# Nanobody swaps against a GntR family transcriptional regulator

Target, from Dietzia psychralcaliphila: MSLAVDPASAEPPFRQLKGQIVEGVKRGALTPGTRLPAVRKLAEEVGVSTATAAKVYRELEESGVLEGRGRSGTFVSAADLPGSVLARAAEEFAERAAGSGFGAEEAVAAVRNAFGNLG

Starting nanobody, numbered sequentially: QVQLQESGGGLVQAGGSLRLSCAASAALSDLWLTGWYRQAPGKERAAAAAAHSDSPPYAADSVKGRFTISRDNAKNTVYLQMNSLKPEDTAVYYCAAAKTIFSPSLYWGQGTQVTVSS

Structure prediction before any mutation:
């Protein structure tokens, strides 16, 4: 695994870097708890803007692959990659459902109905 | 170029122990990642245990509490202590290393077979 941008690739730089991090996690080169470079250092080393590097980290944090720890930096999430995505989505849904007065059984039924409508 | 050479594999009964060794041609202090990866028949190679220079050591959930990665800097050798072995631990075990997170590829050893019989 390496973090590098191939300028000859048809893929945009942010998508290349995003894919490399995900692949590194899946293959185990980037294990849970691994510290990633700071945004500025990533940008400098791979030759992209800090905005591009920040976008990569932000999107991977949103998907649960990475977790931010404030000024301590950005780390590979401790949770299993597929389970982390589902767990985060479930946590957000449960907060909204509970905040609206619904219980767990009502929330589960709603999720099942939603999957049926994707059908 | 970093050369890695594994040793210590073999046949062991379930519940037994093995210690794998990986001799590196570079100082371990110059390596950001050192780790043990395994490939069972029909499966993809996956990390079993790893150490990064600025992070706590990692062990996969399937081996947590049973496998311990360690090193001897004077001998440039990384170890994997494998205890309470199970038949599902049967695999070829590879030592791997990287100099930095930006390294273009991992360096790999040749692999050593570990077979755990019931």
């Amino acid at each position: 695994m390496s973090l590098a941008v191939d300028p000859a690739s048809a893929e945009p730089p942010f998508r290349q870097l995003k894919g490399q991090i995900v692949e590194g996690v899946k293959r185990g080169a980037l294990t849970p708890g691994t510290r990633l470079p700071a945004v500025r250092k990533l940008a400098e080393e791979v030759g992209v803007s800090t905005a591009t590097a920040a976008k990569v980290y932000r999107e991977l944090e949103e998907s649960g692959v990475l977790e931010g720890r404030g000024r301590s930096g950005t780390f590979v999430s401790a949770a299993d990659l597929p389970g982390s995505v589902l767990a985060r989505a479930a946590e957000e849904f449960a907060e909204r459902a509970a905040g609206s007065g619904f219980g767990a059984e009502e929330a589960v039924a709603a999720v099942r109905n939603a999957f049926g409508n994707l059908g | 170029q970093v050369q890695l050479q594994e040793s210590g594999g073999g046949l062991v009964q379930a519940g037994g122990s093995l210690r794998l060794s990986c001799a590196a041609s570079a100082a371990l202090s110059d390596l950001w990642l050192t780790g043990w990866y395994r490939q069972a028949p029909g499966k993809e190679r996956a990390a079993a245990a790893a150490a990064h220079s600025d992070s706590p050591p990692y062990a996969a959930d399937s081996v947590k509490g049973r496998f311990t990665i360690s090193r001897d800097n004077a001998k440039n050798t990384v170890y994997l202590q494998m205890n309470s072995l199970k038949p599902e631990d049967t695999a070829v075990y590879y030592c791997a290393a990287a100099k930095t997170i930006f390294s273009p590829s991992l360096y790999w050893g040749q692999g050593t077979q570990v077979t755990v019989s019931s």

All structures and effects described here are computational predictions, not measurements.

## P104L + S105D

In the binder's CDR3, P104 grazes target M1 and S2, and S105 grazes M1. What does P104L + S105D do?

Prediction: Binding is more likely, by the model, and this design becomes the parent. L104 packs against target M1, L3, A29 and L30, while D105 forms a salt bridge with R27. Both hydrogen-bond to M1's backbone. Leucine probably suits this hydrophobic patch, and it offers a backbone NH that proline lacks.

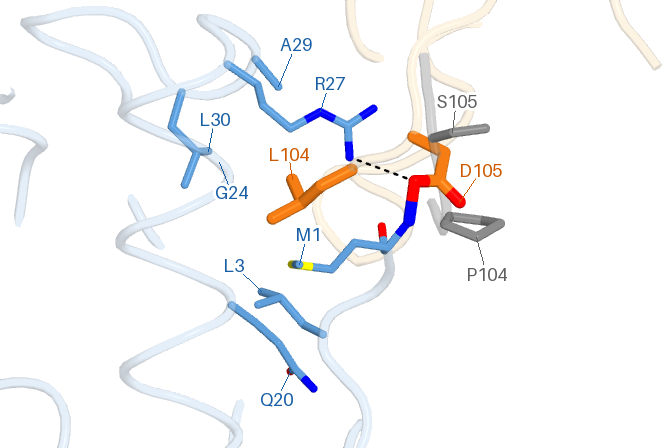
P104L + S105D near target M1, L3 and R27, with the old binder overlaid on the new pose (old side chains gray, new orange, target blue). The close-ups each come from a single predicted structure, whose polar contacts are dashed; the text counts only contacts that most of the models share.

## Y58R + L104G + L106S

Binder Y58, in CDR2, rests on target T31 and P32, L104 covers the hydrophobic patch, and L106 meets A29. How does Y58R + L104G + L106S fare?

Prediction: The model finds it far less likely to bind and cannot place it reliably. Stripping away two leucines may remove too much nonpolar contact.

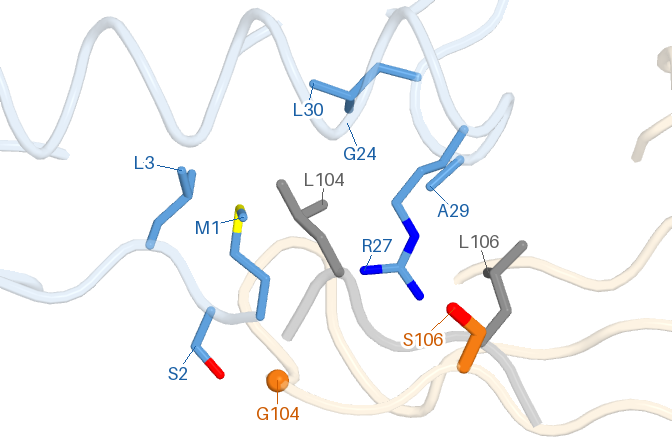
L104G + L106S on the parent's pose, near target M1, L3 and A29.

## S55G + T100G

Binder S55, in CDR2, hydrogen-bonds to target R35's backbone, while T100, in CDR3, has no lasting contact. What follows from S55G + T100G?

Prediction: Binding becomes less likely in the model. Neither glycine holds the target, and binder D105 loses its salt bridge. Added loop flexibility could contribute.

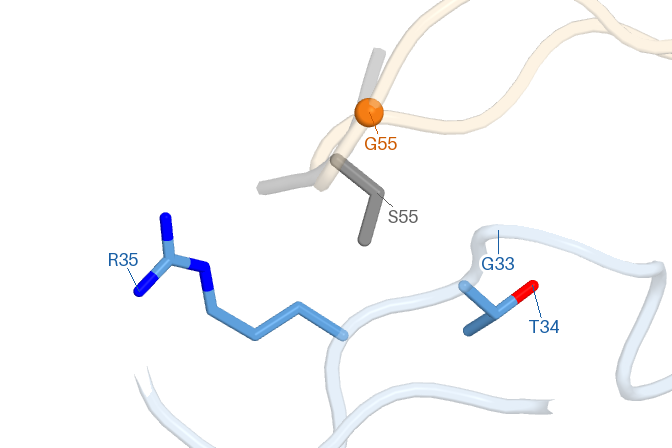
S55G beside target G33, T34 and R35.

## L104R + D105S

Binder L104 and D105 both grip target M1, and D105 pairs with R27. What about L104R + D105S?

Prediction: This design is less likely to bind, by the model. R104 only brushes target M1 and A4, and S105 makes no stable contact. A charged side chain probably suits leucine's patch poorly.

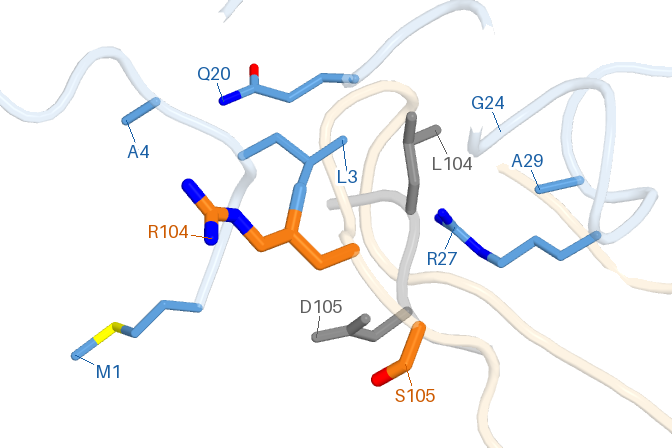
L104R + D105S near target M1, A4 and R27.

## L33I + S55G + L104P

Binder L33, in CDR1, lies against target A29, S55 bonds to R35, and L104 to M1. What happens with L33I + S55G + L104P?

Prediction: Modelled binding is far less likely, with no dependable pose. Proline cannot donate a backbone hydrogen bond, making it a plausible cause among the three swaps.

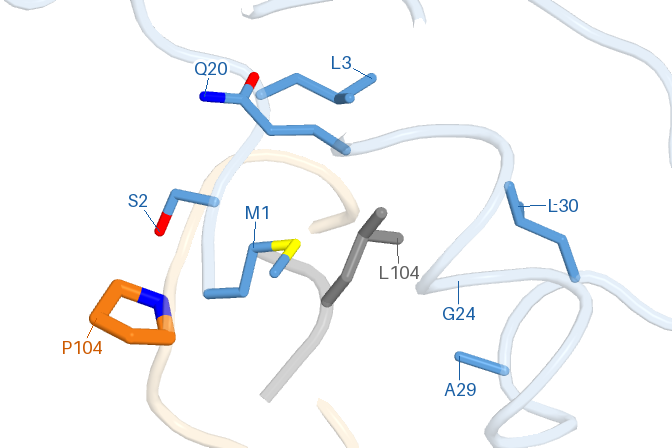
L104P on the parent's pose, near target M1, L3 and L30.

## I101S + L104R

In CDR3, binder I101 contacts target L30, L36 and P37, and L104 shares L30. How does I101S + L104R compare?

Prediction: The model rates it far less likely to bind, and its placement is uncertain. Both swaps offer polar groups to a nonpolar surface, which probably costs packing.

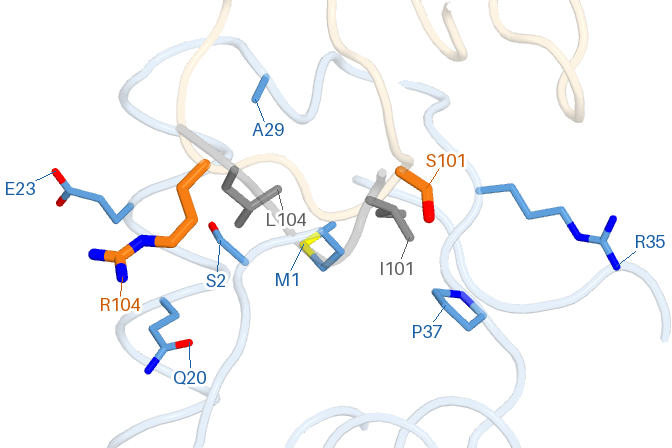
I101S + L104R near target M1, A29 and P37.

## S53R + S55G + A98L

Binder S53 (CDR2) and A98 (CDR3) make no lasting contact, while S55 bonds to target R35. What does S53R + S55G + A98L bring?

Prediction: A design more likely to bind, by the model, and the new parent. R53 and G55 hold nothing steadily, and L98 skims target A29 and L30. Binder W32 shifts from target T34 to R35, bonding to its backbone, and binder A50 meets T31. This rearrangement may make up for S55's lost bond, though no single swap can be credited.

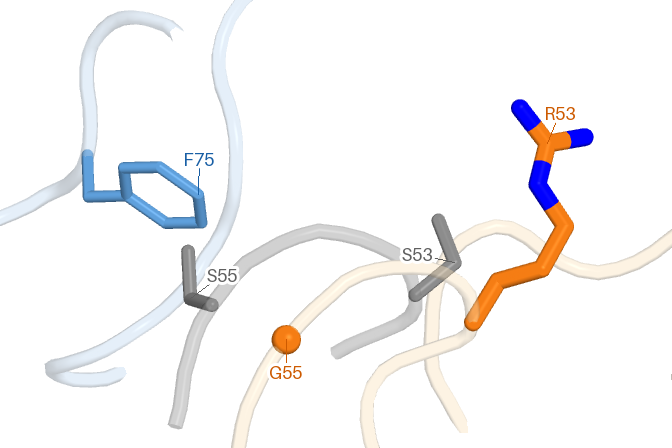
S53R + S55G near target F75, with the old binder overlaid on the new pose.

## Y58F + D105M

Binder Y58 rests on target T31 and P32, and D105 engages M1 and R27. What comes of Y58F + D105M?

Prediction: The model makes binding less likely. F58 keeps tyrosine's contacts, but M105 merely grazes target M1, and binder L104 loses its backbone bond there. The lost polar links seem the likelier cause.

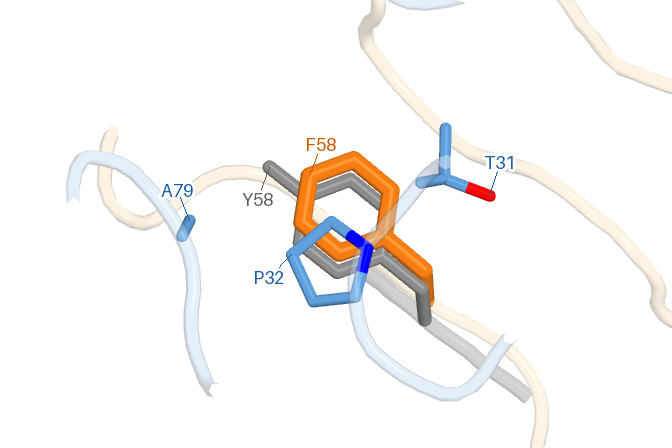
Y58F beside target T31 and P32.

## W32N + L33F + F102R

Binder W32 holds target R35, and L33 brushes A29 and T31. F102, in CDR3, bonds to L3's backbone and nestles among L3, P37, K41, L42 and E45. How does W32N + L33F + F102R do?

Prediction: It is far less likely to bind, by the model, and finds no reliable pose. Losing two aromatic contacts may outweigh any attraction between arginine and target E45.

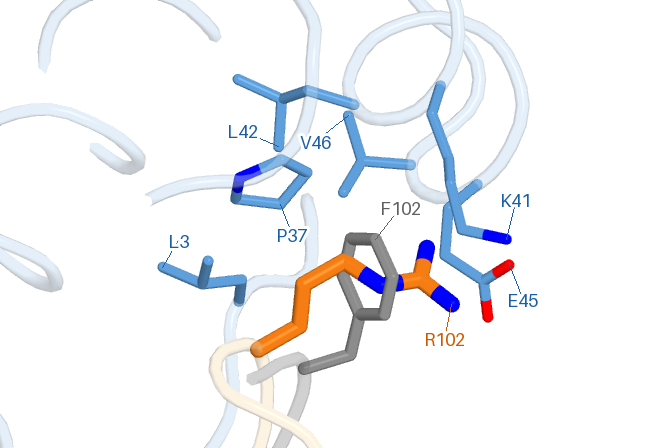
F102R on the parent's pose, near target P37, L42 and E45.

## I101N + F102W + D105G

Binder I101 touches target L36 and P37, F102 sits between L3 and the helix bearing L42, and D105 engages M1 and R27. What about I101N + F102W + D105G?

Prediction: Computed binding is far less likely, and the pose is unresolved. Asparagine's polarity, tryptophan's bulk or the missing aspartate could each be responsible.

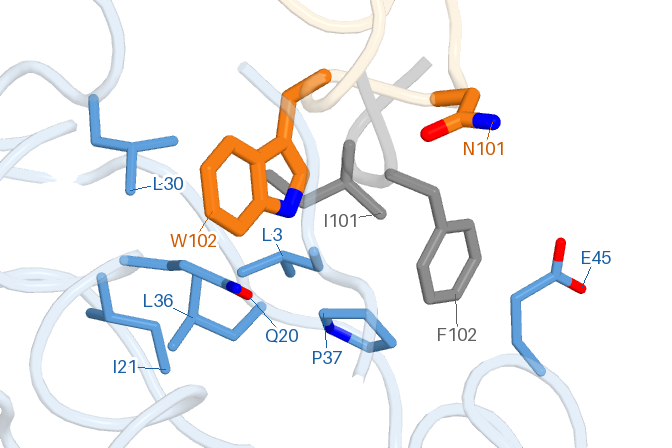
I101N + F102W on the parent's pose, near target L3, L36 and P37.

## F102I + L104F

Binder F102 reaches from target L3 to E45, and L104 covers M1, L3 and L30. What does F102I + L104F do?

Prediction: By the model, this design is far less likely to bind. Both backbone bonds survive and F104 adds target G24, but I102 loses P37, K41 and L42. Shape apparently matters as well as hydrophobicity.

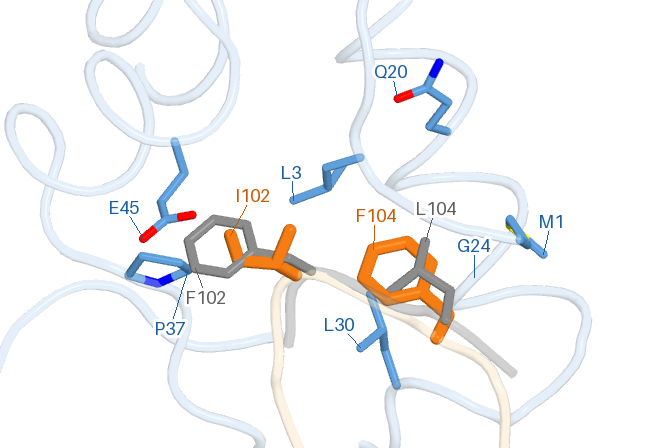
F102I + L104F near target L3, G24 and P37.

## I101R + S103A

Binder I101 lies on target L36 and P37, while S103, also in CDR3, skims M1 and S2. How does I101R + S103A fare?

Prediction: The model cannot settle on a pose and finds binding far less likely. Arginine probably fits poorly on this nonpolar spot beside positively charged target R35.

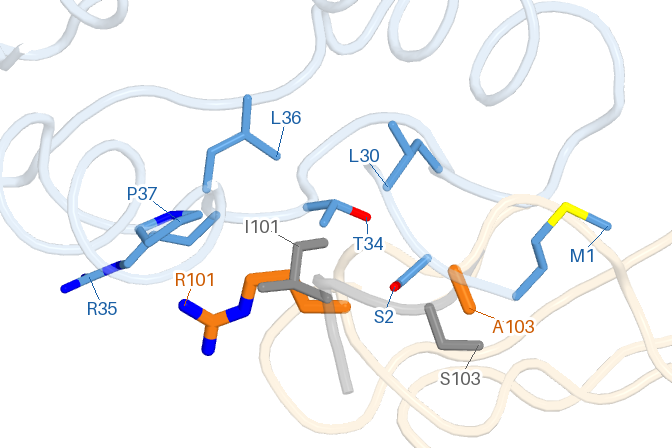
I101R + S103A near target R35, L36 and P37.

## L33M + T34V

In the binder's CDR1, L33 brushes target A29 and T31, and T34 has no stable contact. What follows from L33M + T34V?

Prediction: This design is more likely to bind, by the model, and takes over as parent. M33 and V34 add no contacts, although binder D105 now packs against target M1. The contacts leave the gain largely unexplained.

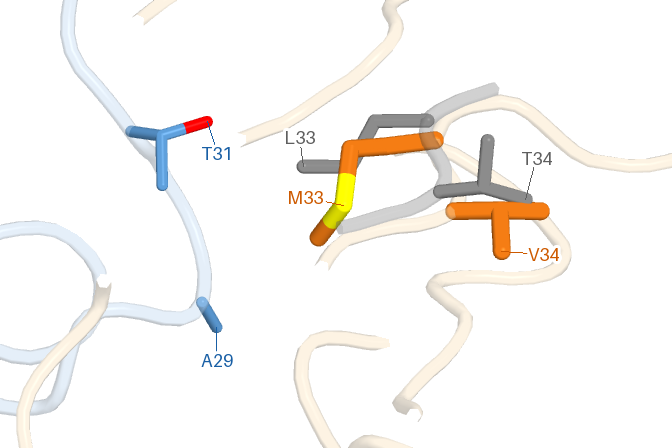
L33M + T34V near target A29 and T31.

## Y58S + I101V + S103H

Binder Y58 covers target T31 and P32, I101 meets L36 and P37, and S103 grazes M1 and S2. What happens with Y58S + I101V + S103H?

Prediction: Modelled binding is about as likely as before, so the parent stays. V101 keeps only target P37, while S58 hydrogen-bonds to P32's backbone and H103 to S2. New bonds may offset lost packing.

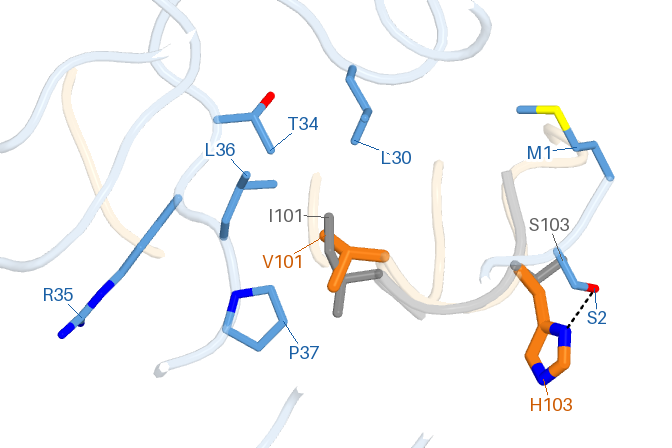
I101V + S103H near target S2, L36 and P37.

## L104P + D105S

Binder L104 and D105 each bond to and pack against target M1, and L104 also reaches L3 and L30. How does L104P + D105S compare?

Prediction: Binding is far less likely, by the model. S105 still bonds to target M1, but P104 does not, and neither P104 nor binder F102 packs against L3. Restoring the starting pair seems to loosen the hold on the target's N-terminus.

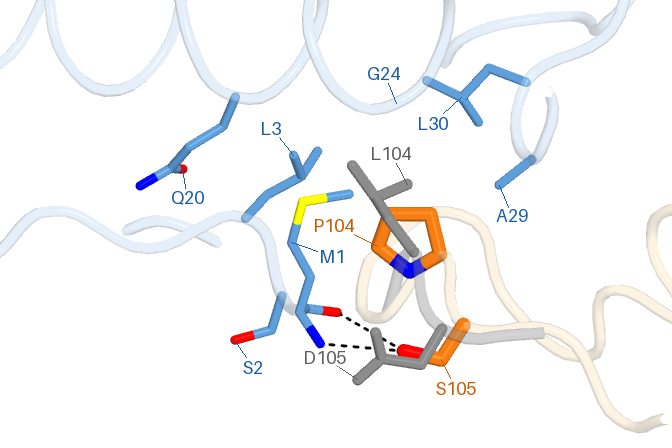
L104P + D105S near target M1, S2 and L3.

## G55R + Y58A + S103R

Binder G55 skims target G33 and F75, Y58 rests on T31 and P32, and S103 grazes M1 and S2. What does G55R + Y58A + S103R bring?

Prediction: A design far less likely to bind, with no trustworthy modelled pose. The arginines may crowd the interface, and alanine offers neither tyrosine's ring nor serine's hydroxyl.

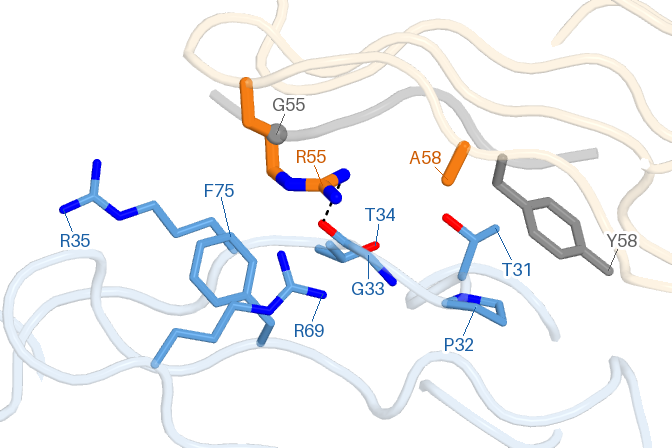
G55R + Y58A near target T31, P32, G33 and F75.

## What the predictions favor

The best design carries L33M + T34V + S53R + S55G + A98L + P104L + S105D. By the model, it is far more likely to bind than the start, and its interface is confidently placed.

Final sequence: QVQLQESGGGLVQAGGSLRLSCAASAALSDLWMVGWYRQAPGKERAAAAAAHRDGPPYAADSVKGRFTISRDNAKNTVYLQMNSLKPEDTAVYYCAALKTIFSLDLYWGQGTQVTVSS

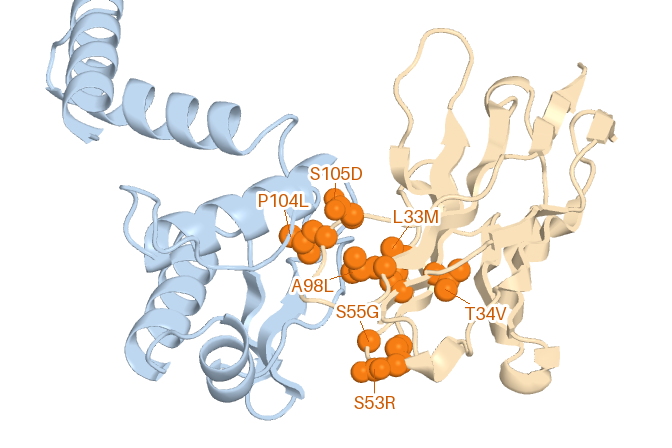
The final complex, target pale blue and binder pale orange, with changed side chains as orange spheres.

The predictions favor a hydrophobic CDR3 that also pairs with the target's N-terminal backbone. Binder position 101 suits isoleucine, or perhaps valine, against target P37. Position 102 suits phenylalanine between L3 and the helix carrying K41, L42 and E45. Position 104 suits leucine on M1, L3 and L30. Aspartate is favored at 105, bonding to M1, although its salt bridge is absent from the final complex.

Along target G28 to R35, binder W32, Y37 and H52 supply hydrogen bonds, and position 58 suits a ring or possibly a hydrogen-bonding serine.

The predictions argue against polar or charged residues at 101, replacing F102, and proline, glycine, arginine or phenylalanine at 104. These swaps all came with others, so their individual effects remain inferences.